A minibinder against 5-formyltetrahydrofolate cyclo-ligase

The target was 5-formyltetrahydrofolate cyclo-ligase from Sphingomonas, an enzyme of folate metabolism.

Target sequence: MTDKHALRLRLRAARAAFTPRTMTMPDALRERLVPGLVIAAYVPIGGEVDPAPLLAIARAAGCTIALPHVVDRATPLRFLDAAGTLGNGPFGLRQPAADATELVPDIILTPLVGFDRCGNRLGQGAGHYDRAFADHPAAWRIGLAWSVQEVPGLVPDPWDVPLHAILTELEWITPMPCHASSAGPMPS

Starting binder sequence: MSLYEQLDDGELTFEKDGRTVKFELLLNGIVAVRWEDDPDATPQLASADDFADAEELFDAAREARGI

Backbone model:
Amino acid sequence: MTDKHALRLRLRAARAAFTPRTMTMPDALRERLVPGLVIAAYVPIGGEVDPAPLLAIARAAGCTIALPHVVDRATPLRFLDAAGTLGNGPFGLRQPAADATELVPDIILTPLVGFDRCGNRLGQGAGHYDRAFADHPAAWRIGLAWSVQEVPGLVPDPWDVPLHAILTELEWITPMPCHASSAGPMPS
Amino acid sequence: MSLYEQLDDGELTFEKDGRTVKFELLLNGIVAVRWEDDPDATPQLASADDFADAEELFDAAREARGI
């Protein structure tokens, strides 16, 4: 079992045990919301932060919501318009139909297993969001997490792309990268 | 042993009742279920958080496919 595997198990357990709390829209994010802005979100699974309250505010501001469409480990994520009917598979997984309109995100709300104050993210290990960040370097990368998912330090792989910000139930974190990164500069 | 422990951050080949399936961990705890006897079919997609272990996921996926 790798160090990251054991860490994921611990953090998933902490996330699952955490009682969900209200996420408050930070002023920094609210100020960016304009009509026509595309926000890639996600359908929360298990103990993940539910972005729905943030998305309600974004929709009221005229933003367009996209959701990831996953096929398999090797296929890059597509971000598809969430306006249509979501699929309802036999295990309850919901995502847009494959023929929904593909959108280019301006903001990517990102679920995660763990994070650090340097903006590093511990995901599920499949690399989907790291590839999506590389494919959309102009997008503002925001992690949504519970405070219990913070760790003191993660060691990024060379291809990892750090988050621009992390929102928890307690705070809005704007980290400075602690390691050299292949990602482009933070949009401002 | 939980499903996440059995997957070891990647994939797991599981066999029961003469049938073999591969479980592949994707984003956000999503697991792709691929049956060995139909490897080109669109995989079933499930949340790992909904299942205690590989056997429970196997049984549910088998039932959903009617096999």

The site on the target was built largely from loops. It offered nonpolar side chains, among them I45, P68, V70, L77, F91 and L93, together with the charged E48, D72 and R73. A helix near the target's N terminus contributed H5, R8, L9 and R12, and another helical segment supplied the rings of H128 and Y129.

The binder was a 67-residue miniprotein of helices and strands, which at the outset could not be placed reliably on the target. Nothing was measured in the laboratory: all structures and effects on binding were computed predictions. A script chose the substitutions, and each variant was made from the running best and compared with it.

1. According to the prediction, L45Y/A61W made the binder no better or worse at holding the target. The new tyrosine, in the binder's fourth strand, lay against target L93, and the tryptophan, in its second helix, met target F91. Aromatic rings are reasonable partners for such nonpolar side chains, but these contacts brought no evident advantage. The starting design remained the running best.

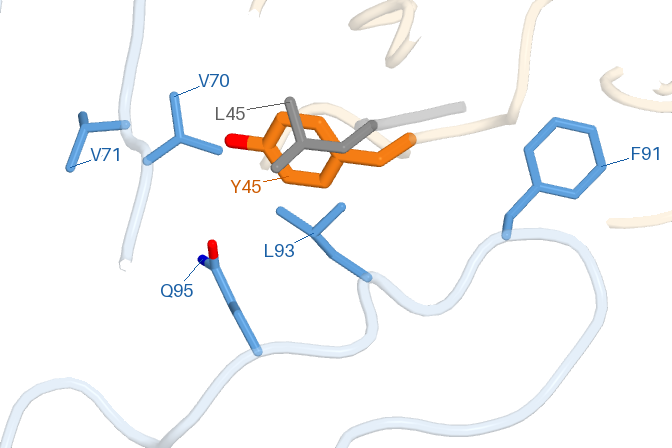
Binder substitution L45Y, with the old side chain in gray, the new one in orange, and target V70, V71, F91, L93 and Q95 in blue. In every panel, a dashed line is a polar contact in that particular model; some don't hold up in repeat predictions, and the text doesn't count them.

2. Swapping in I30V/A60G was predicted to leave an about equally good binder. Valine 30, in the third strand, rested on target L93, while glycine 60, in the second helix, only grazed target F91. Both substitutions removed a little nonpolar bulk without offering any new chemistry, and neither was kept.

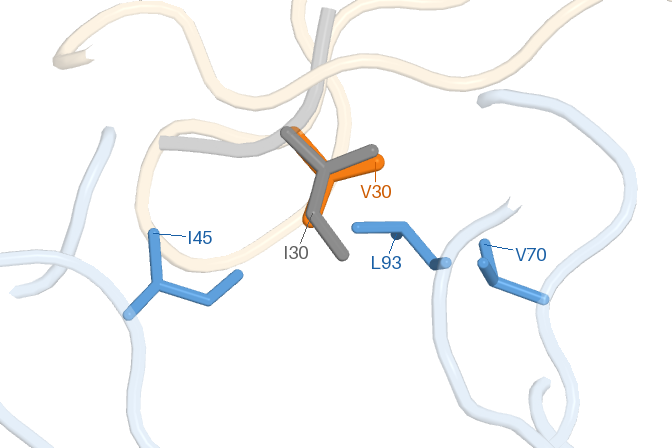
Binder substitution I30V beside target I45, V70 and L93.

3. The pair I30M/R34M was flagged as making little difference to predicted affinity. It put flexible methionines in place of a branched residue and a basic one in the third strand. The variant, like its parent, had no dependable placement on the target, so there were no contacts to explain the result. The starting design was retained.

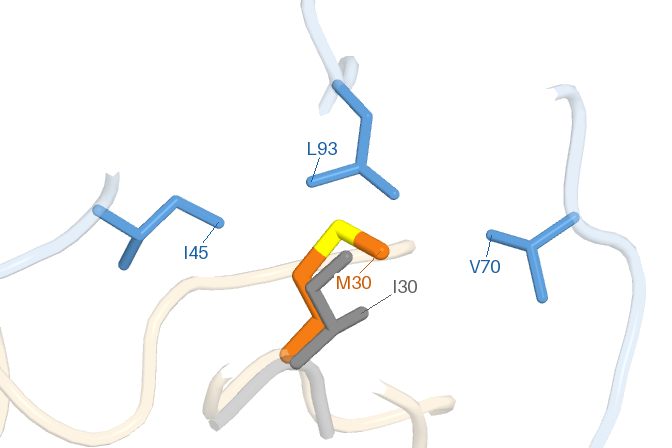
Binder substitution I30M with target I45, V70 and L93.

4. The computed effect of L27I/A32S on binding was favorable. The binder now took up a well-defined position, with isoleucine 27, in the second strand, seated among target P68, V70, L77, H128 and Y129. Serine 32, in the third strand, merely brushed target V71. Isoleucine branches closer to the backbone than leucine and favors strand geometry, so it may have fitted this largely nonpolar pocket while steadying its own strand. The contacts pointed to position 27, although the substitutions were not tested apart. Both were carried forward in the new running best.

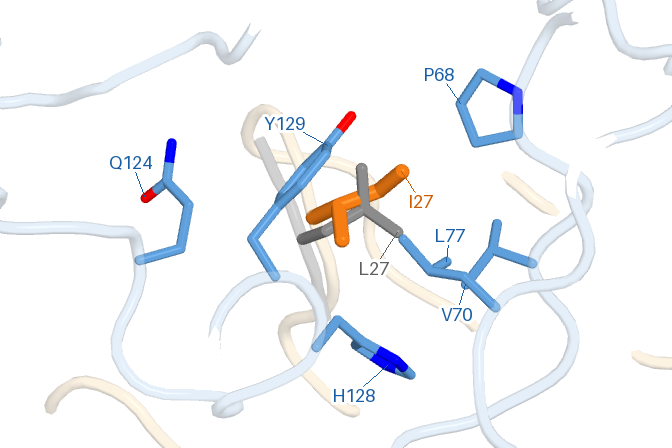
Binder substitution L27I among target P68, V70, L77, Q124, H128 and Y129.

5. Under the Y4A/L26W variant, interaction with the target was predicted to be strongly disfavored. Tyrosine 4, in the first helix, had leaned on target R12, and leucine 26, in the second strand, had fitted against target V70, D72 and R73. Afterward the binder could no longer be placed with confidence. Alanine removed a ring suited to lying along an arginine, and tryptophan may have been too large for the space beside the target loop. The variant was discarded.

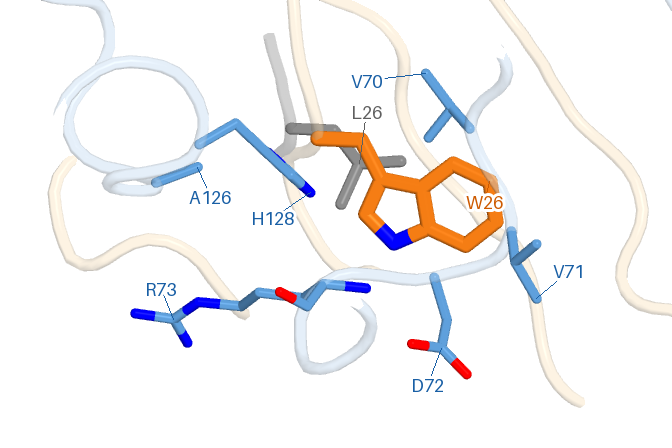
Binder substitution L26W near target V70, D72, R73 and H128.

6. By the prediction, E5R/D8R made the binder much worse at holding the target. Glutamate 5, in the first helix, had touched target L9, and aspartate 8, in the following loop, had hydrogen-bonded to target H5. The variant had no settled binding mode. Turning both acids into arginines near a target helix bearing R8 and R12 probably replaced attraction with repulsion. The running best stood.

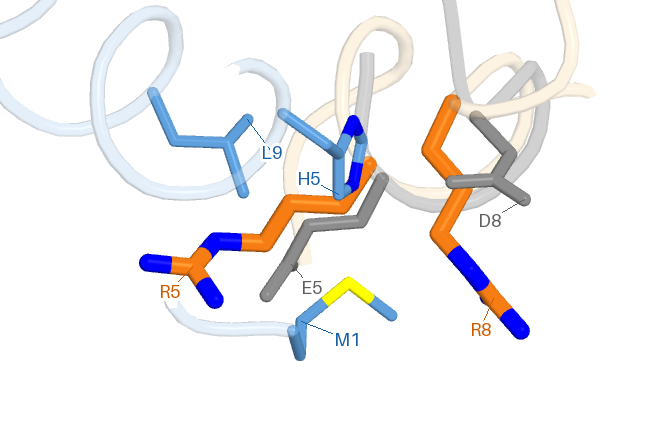
Binder substitutions E5R/D8R, laid onto the earlier design's pose, with target M1, H5 and L9.

7. Introducing D8Y/N28M was expected to leave a far weaker binder. Both original loop residues had made hydrogen bonds, aspartate 8 to target H5 and asparagine 28 to target E48, and the asparagine had also contacted target P111. No reliable complex emerged for the variant. Tyrosine lacked the aspartate's charge and methionine could not donate the amide's hydrogen bond, so either loss might have been responsible. Neither substitution was kept.

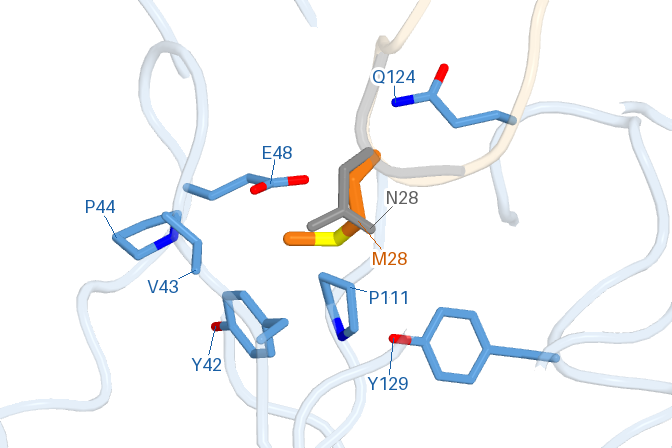
Binder substitution N28M, superimposed on the earlier design's pose, near target Y42, V43, E48 and P111.

8. Y4S/E24D was flagged for a predicted loss of affinity. Serine 4 scarcely reached target R12, against which the tyrosine had rested. In the second strand, aspartate 24 formed a salt bridge with target R73, where glutamate had simply made contact. Elsewhere, however, binder D9 lost its packing against target R8 and its salt bridge with R12, and binder N28 lost its hydrogen bond to target E48. The new ion pair apparently did not repay these losses, and the variant was set aside.

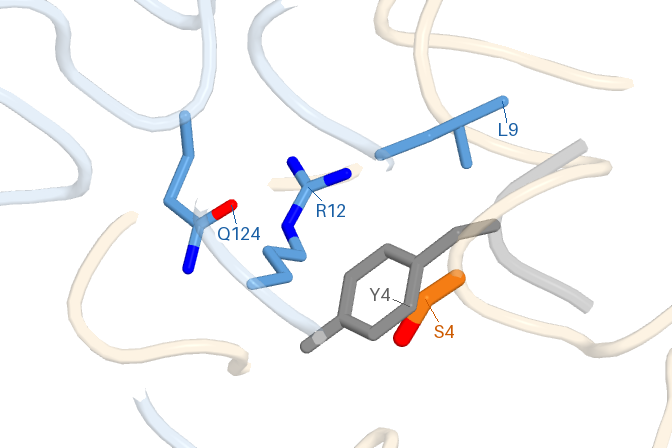
Binder substitution Y4S with target L9, R12 and Q124.

9. The modelled effect of D9L/A46Y on binding was severely detrimental. Aspartate 9, in a loop, had hydrogen-bonded to target H5 and formed salt bridges with R8 and R12, none of which leucine could do. Alanine 46, in the fourth strand, had sat against target F91, where a tyrosine may have lacked room. The variant's position on the target was uncertain, and the two possible causes could not be separated. The running best was unchanged.

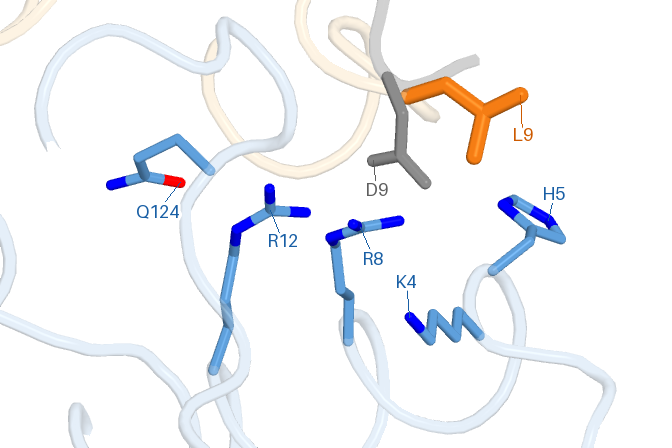
Binder substitution D9L beside target K4, H5, R8 and R12.

10. With N28D/L45Y, interaction with the target was predicted to be disfavored. Aspartate 28 still touched target P111, but it set a negative charge close to target E48, the asparagine's former hydrogen-bond partner. Tyrosine 45 kept the contact with target L93 and added a hydrogen bond to the backbone of V71, as well as a main-chain bond with F91. Binder E5 also gained contact with target M1. Since L45Y had been part of a neutral pair in trial 1, albeit on a different background, repulsion between the carboxylates was the likelier cause. The pair was dropped.

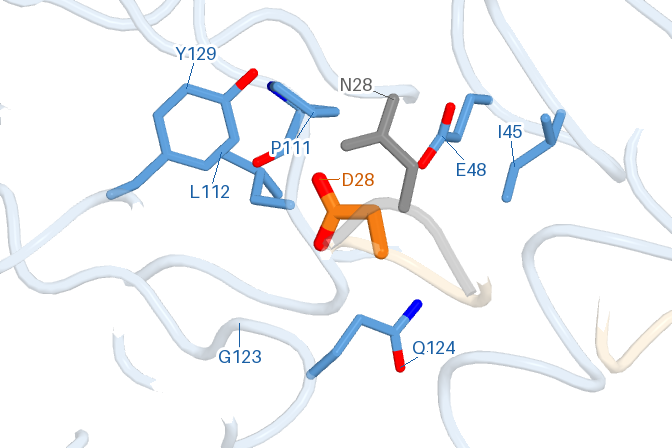
Binder substitution N28D near target I45, E48, P111 and Q124.

11. According to the prediction, G29Q/A46L made the binder worse at holding the target. Glycine 29, at the start of the third strand, had been just within reach of target Q124, and alanine 46 had adjoined target F91. With both enlarged, the binder had no well-supported placement. As in trial 9, a larger residue at position 46 accompanied a loss, which suggested limited room, though the backbone may also have needed glycine's flexibility. The small residues were retained.

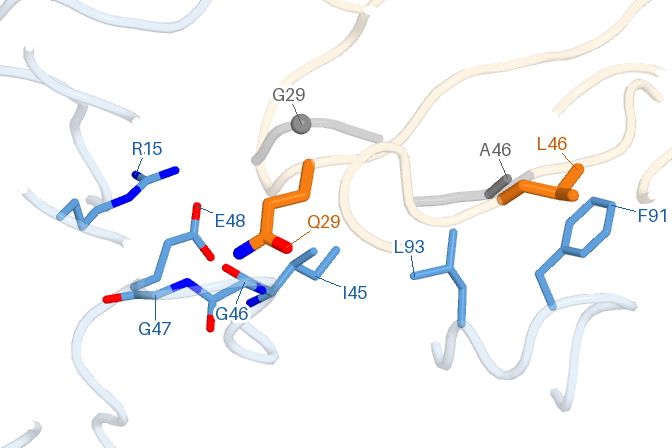
Binder substitutions G29Q/A46L, laid onto the earlier design's pose, with target I45, E48, F91 and L93.

12. Swapping in L25T/L45I was predicted to leave a weaker binder. Leucine 25, in the second strand, had lain against target Q124 while its backbone hydrogen-bonded to target R73, and leucine 45 had met target L93. The variant's complex was too uncertain to show what became of these contacts. Both new residues branched next to the backbone, so the kind of change that accompanied a gain at position 27 was evidently no general recipe for these strands. Both leucines stayed.

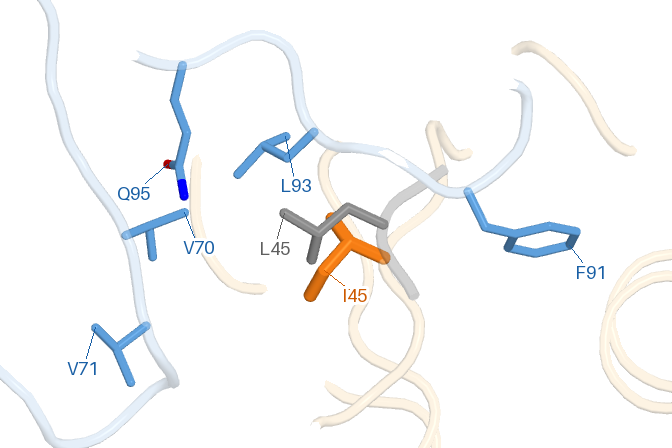
Binder substitution L45I among target V70, V71, F91, L93 and Q95.

13. N28Q/I30L was flagged for a large predicted gain in affinity. Glutamine 28 preserved the hydrogen bond to target E48 and the contact with P111, while also reaching target Y42 and I45 and hydrogen-bonding to the backbone of V43. Leucine 30 stayed against target I45 but gave up the isoleucine's contact with L93. The extra methylene of glutamine plausibly carried the same neutral amide far enough to engage more partners. The contacts thus suggested position 28 as the source of the gain, without proving it. The variant became the running best.

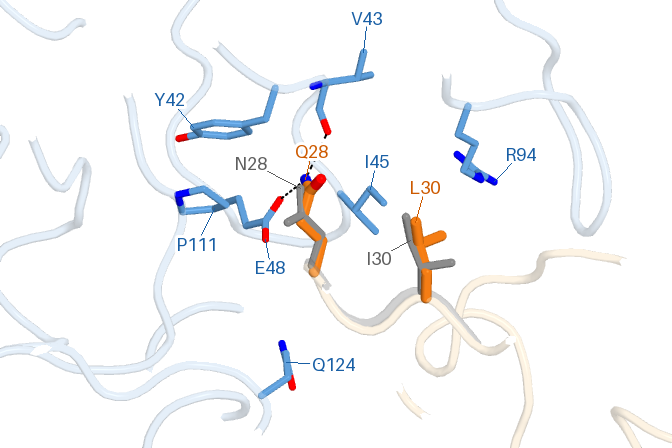
Binder substitutions N28Q/I30L with target Y42, V43, I45, E48 and P111.

14. The computed effect of I27A/Q28G on binding was highly detrimental. Alanine 27 retained only target H128 from the pocket that isoleucine had occupied. Glycine 28 lost the glutamine's hydrogen bonds and made only glancing contact with target I45 and Q124. Farther away, binder D9 lost its salt bridge with target R12, and binder E24 let go of target R73. New contacts from binder L30 to target V70 and from binder D49 to the backbone of target G46 seemed poor compensation for the vacated space. The variant was rejected.

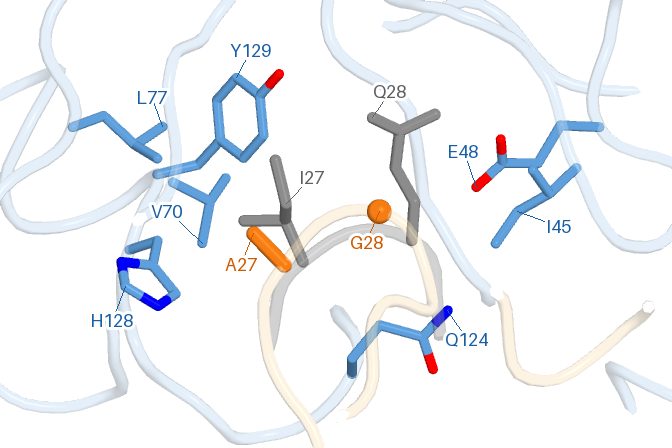
Binder substitutions I27A/Q28G near target I45, E48, V70, L77, H128 and Y129.

15. Under the L30I/V33I variant, interaction with the target was predicted to be favored. Restoring isoleucine at position 30 recovered the contact with target L93 while keeping that with I45. Isoleucine 33, also in the third strand, lightly touched target F91, whereas valine had made no consistent contact. In the second helix, binder A64 gained contact with target P90 as binder A61 parted from F91. A closer fit against this nonpolar target loop could explain the gain, though neither substitution could be credited alone. The result also suggested that leucine 30 had not been needed in trial 13. Both changes entered the running best.

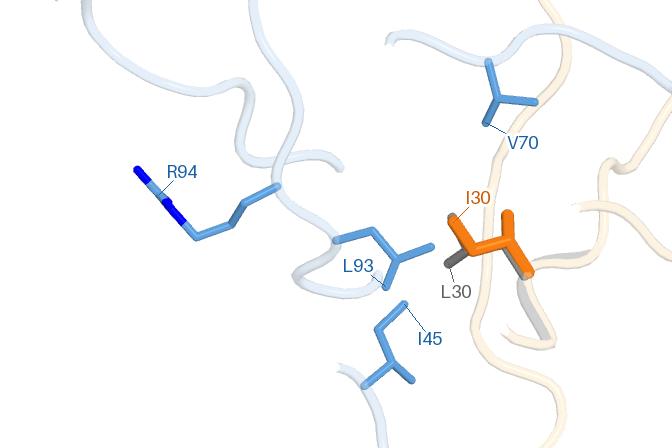
Binder substitution L30I beside target I45, V70, L93 and R94.

16. In the prediction, S32N/L45G made the binder much worse at holding the target. Asparagine 32, like the serine, only skimmed target V71 and D72. Leucine 45 had made light contacts across target V70, V71, F91, L93 and Q95, whereas glycine just brushed P90 and F91. Binder E11 gained contact with target R73, but binder E5 lost target L9, and binder D9 lost packing and a hydrogen bond with target H5. The local contacts hardly explained so large an effect; glycine may have left a gap between the target loops or loosened the binder's fourth strand. The pair was not kept.

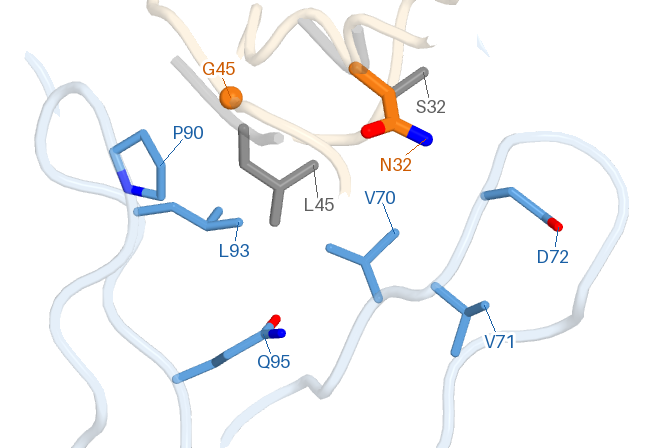
Binder substitutions S32N/L45G with target V70, V71, D72, P90, L93 and Q95.

17. Introducing I27P/Q28N was expected to leave a far weaker binder. The binder shifted on the target, and proline 27 kept most of the pocket but lost target P68. Asparagine 28 hydrogen-bonded to the backbones of target V43 and P68 and no longer engaged E48. Binder Y4 now met target I45 and G46, and binder L45 settled against target L93, but binder D9 lost its packing with target R8, its salt bridge with R12 and its backbone bond to R73. Proline, which lacks a backbone NH, may have distorted the strand, while the shorter amide probably gave up the reach gained in trial 13. The running best stood.

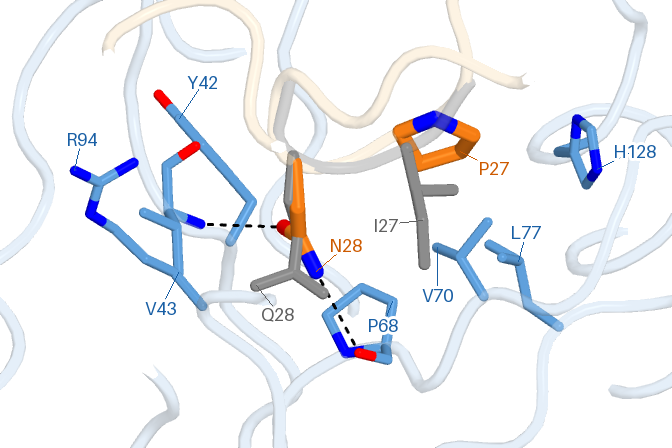
Binder substitutions I27P/Q28N, with the old binder laid onto the new pose, near target Y42, V43, P68, V70, L77 and H128.

The best design overall was that of trial 15. It carried L27I/N28Q/A32S/V33I relative to the start, position 30 having returned to isoleucine. It was predicted to bind far better than the starting design, and its interface was modelled with confidence.

Final binder sequence: MSLYEQLDDGELTFEKDGRTVKFELLIQGIVSIRWEDDPDATPQLASADDFADAEELFDAAREARGI

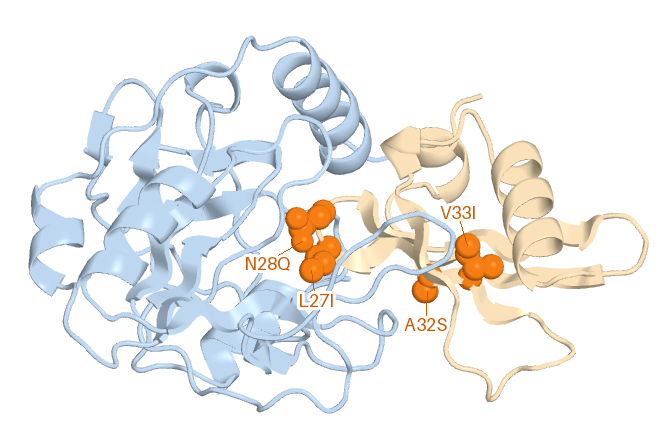
The whole final complex, with the target in pale blue, the binder in pale orange, and the side chains that differ from the start as orange spheres.

Because every trial changed two residues, the preferences of single positions remained inferences. At the center of the interface, the predictions favored isoleucine at binder position 27, filling the pocket of target P68, V70, L77, H128 and Y129, and glutamine at 28, extending a neutral amide to target E48 and the backbone of V43. Toward the target's basic helix they favored acidic side chains, with binder D8 at target H5 and binder D9 at target R8 and R12, supported by the ring of binder Y4. Along the target loop bearing F91 and L93 they favored modest nonpolar residues, namely binder I30, I33, L45 and A46, while binder L25 and L26 lined the loop around target R73.

The predictions argued against positive charge facing the target's basic helix, an acid beside target E48, and truncation or proline at binder positions 27 and 28. Losses also accompanied added bulk at binder positions 26, 29 and 46 and the removal of the large side chains at 4 and 45. New hydrogen bonds or salt bridges did not improve predicted binding when the interactions with target E48 or the basic helix were given up in the same variant.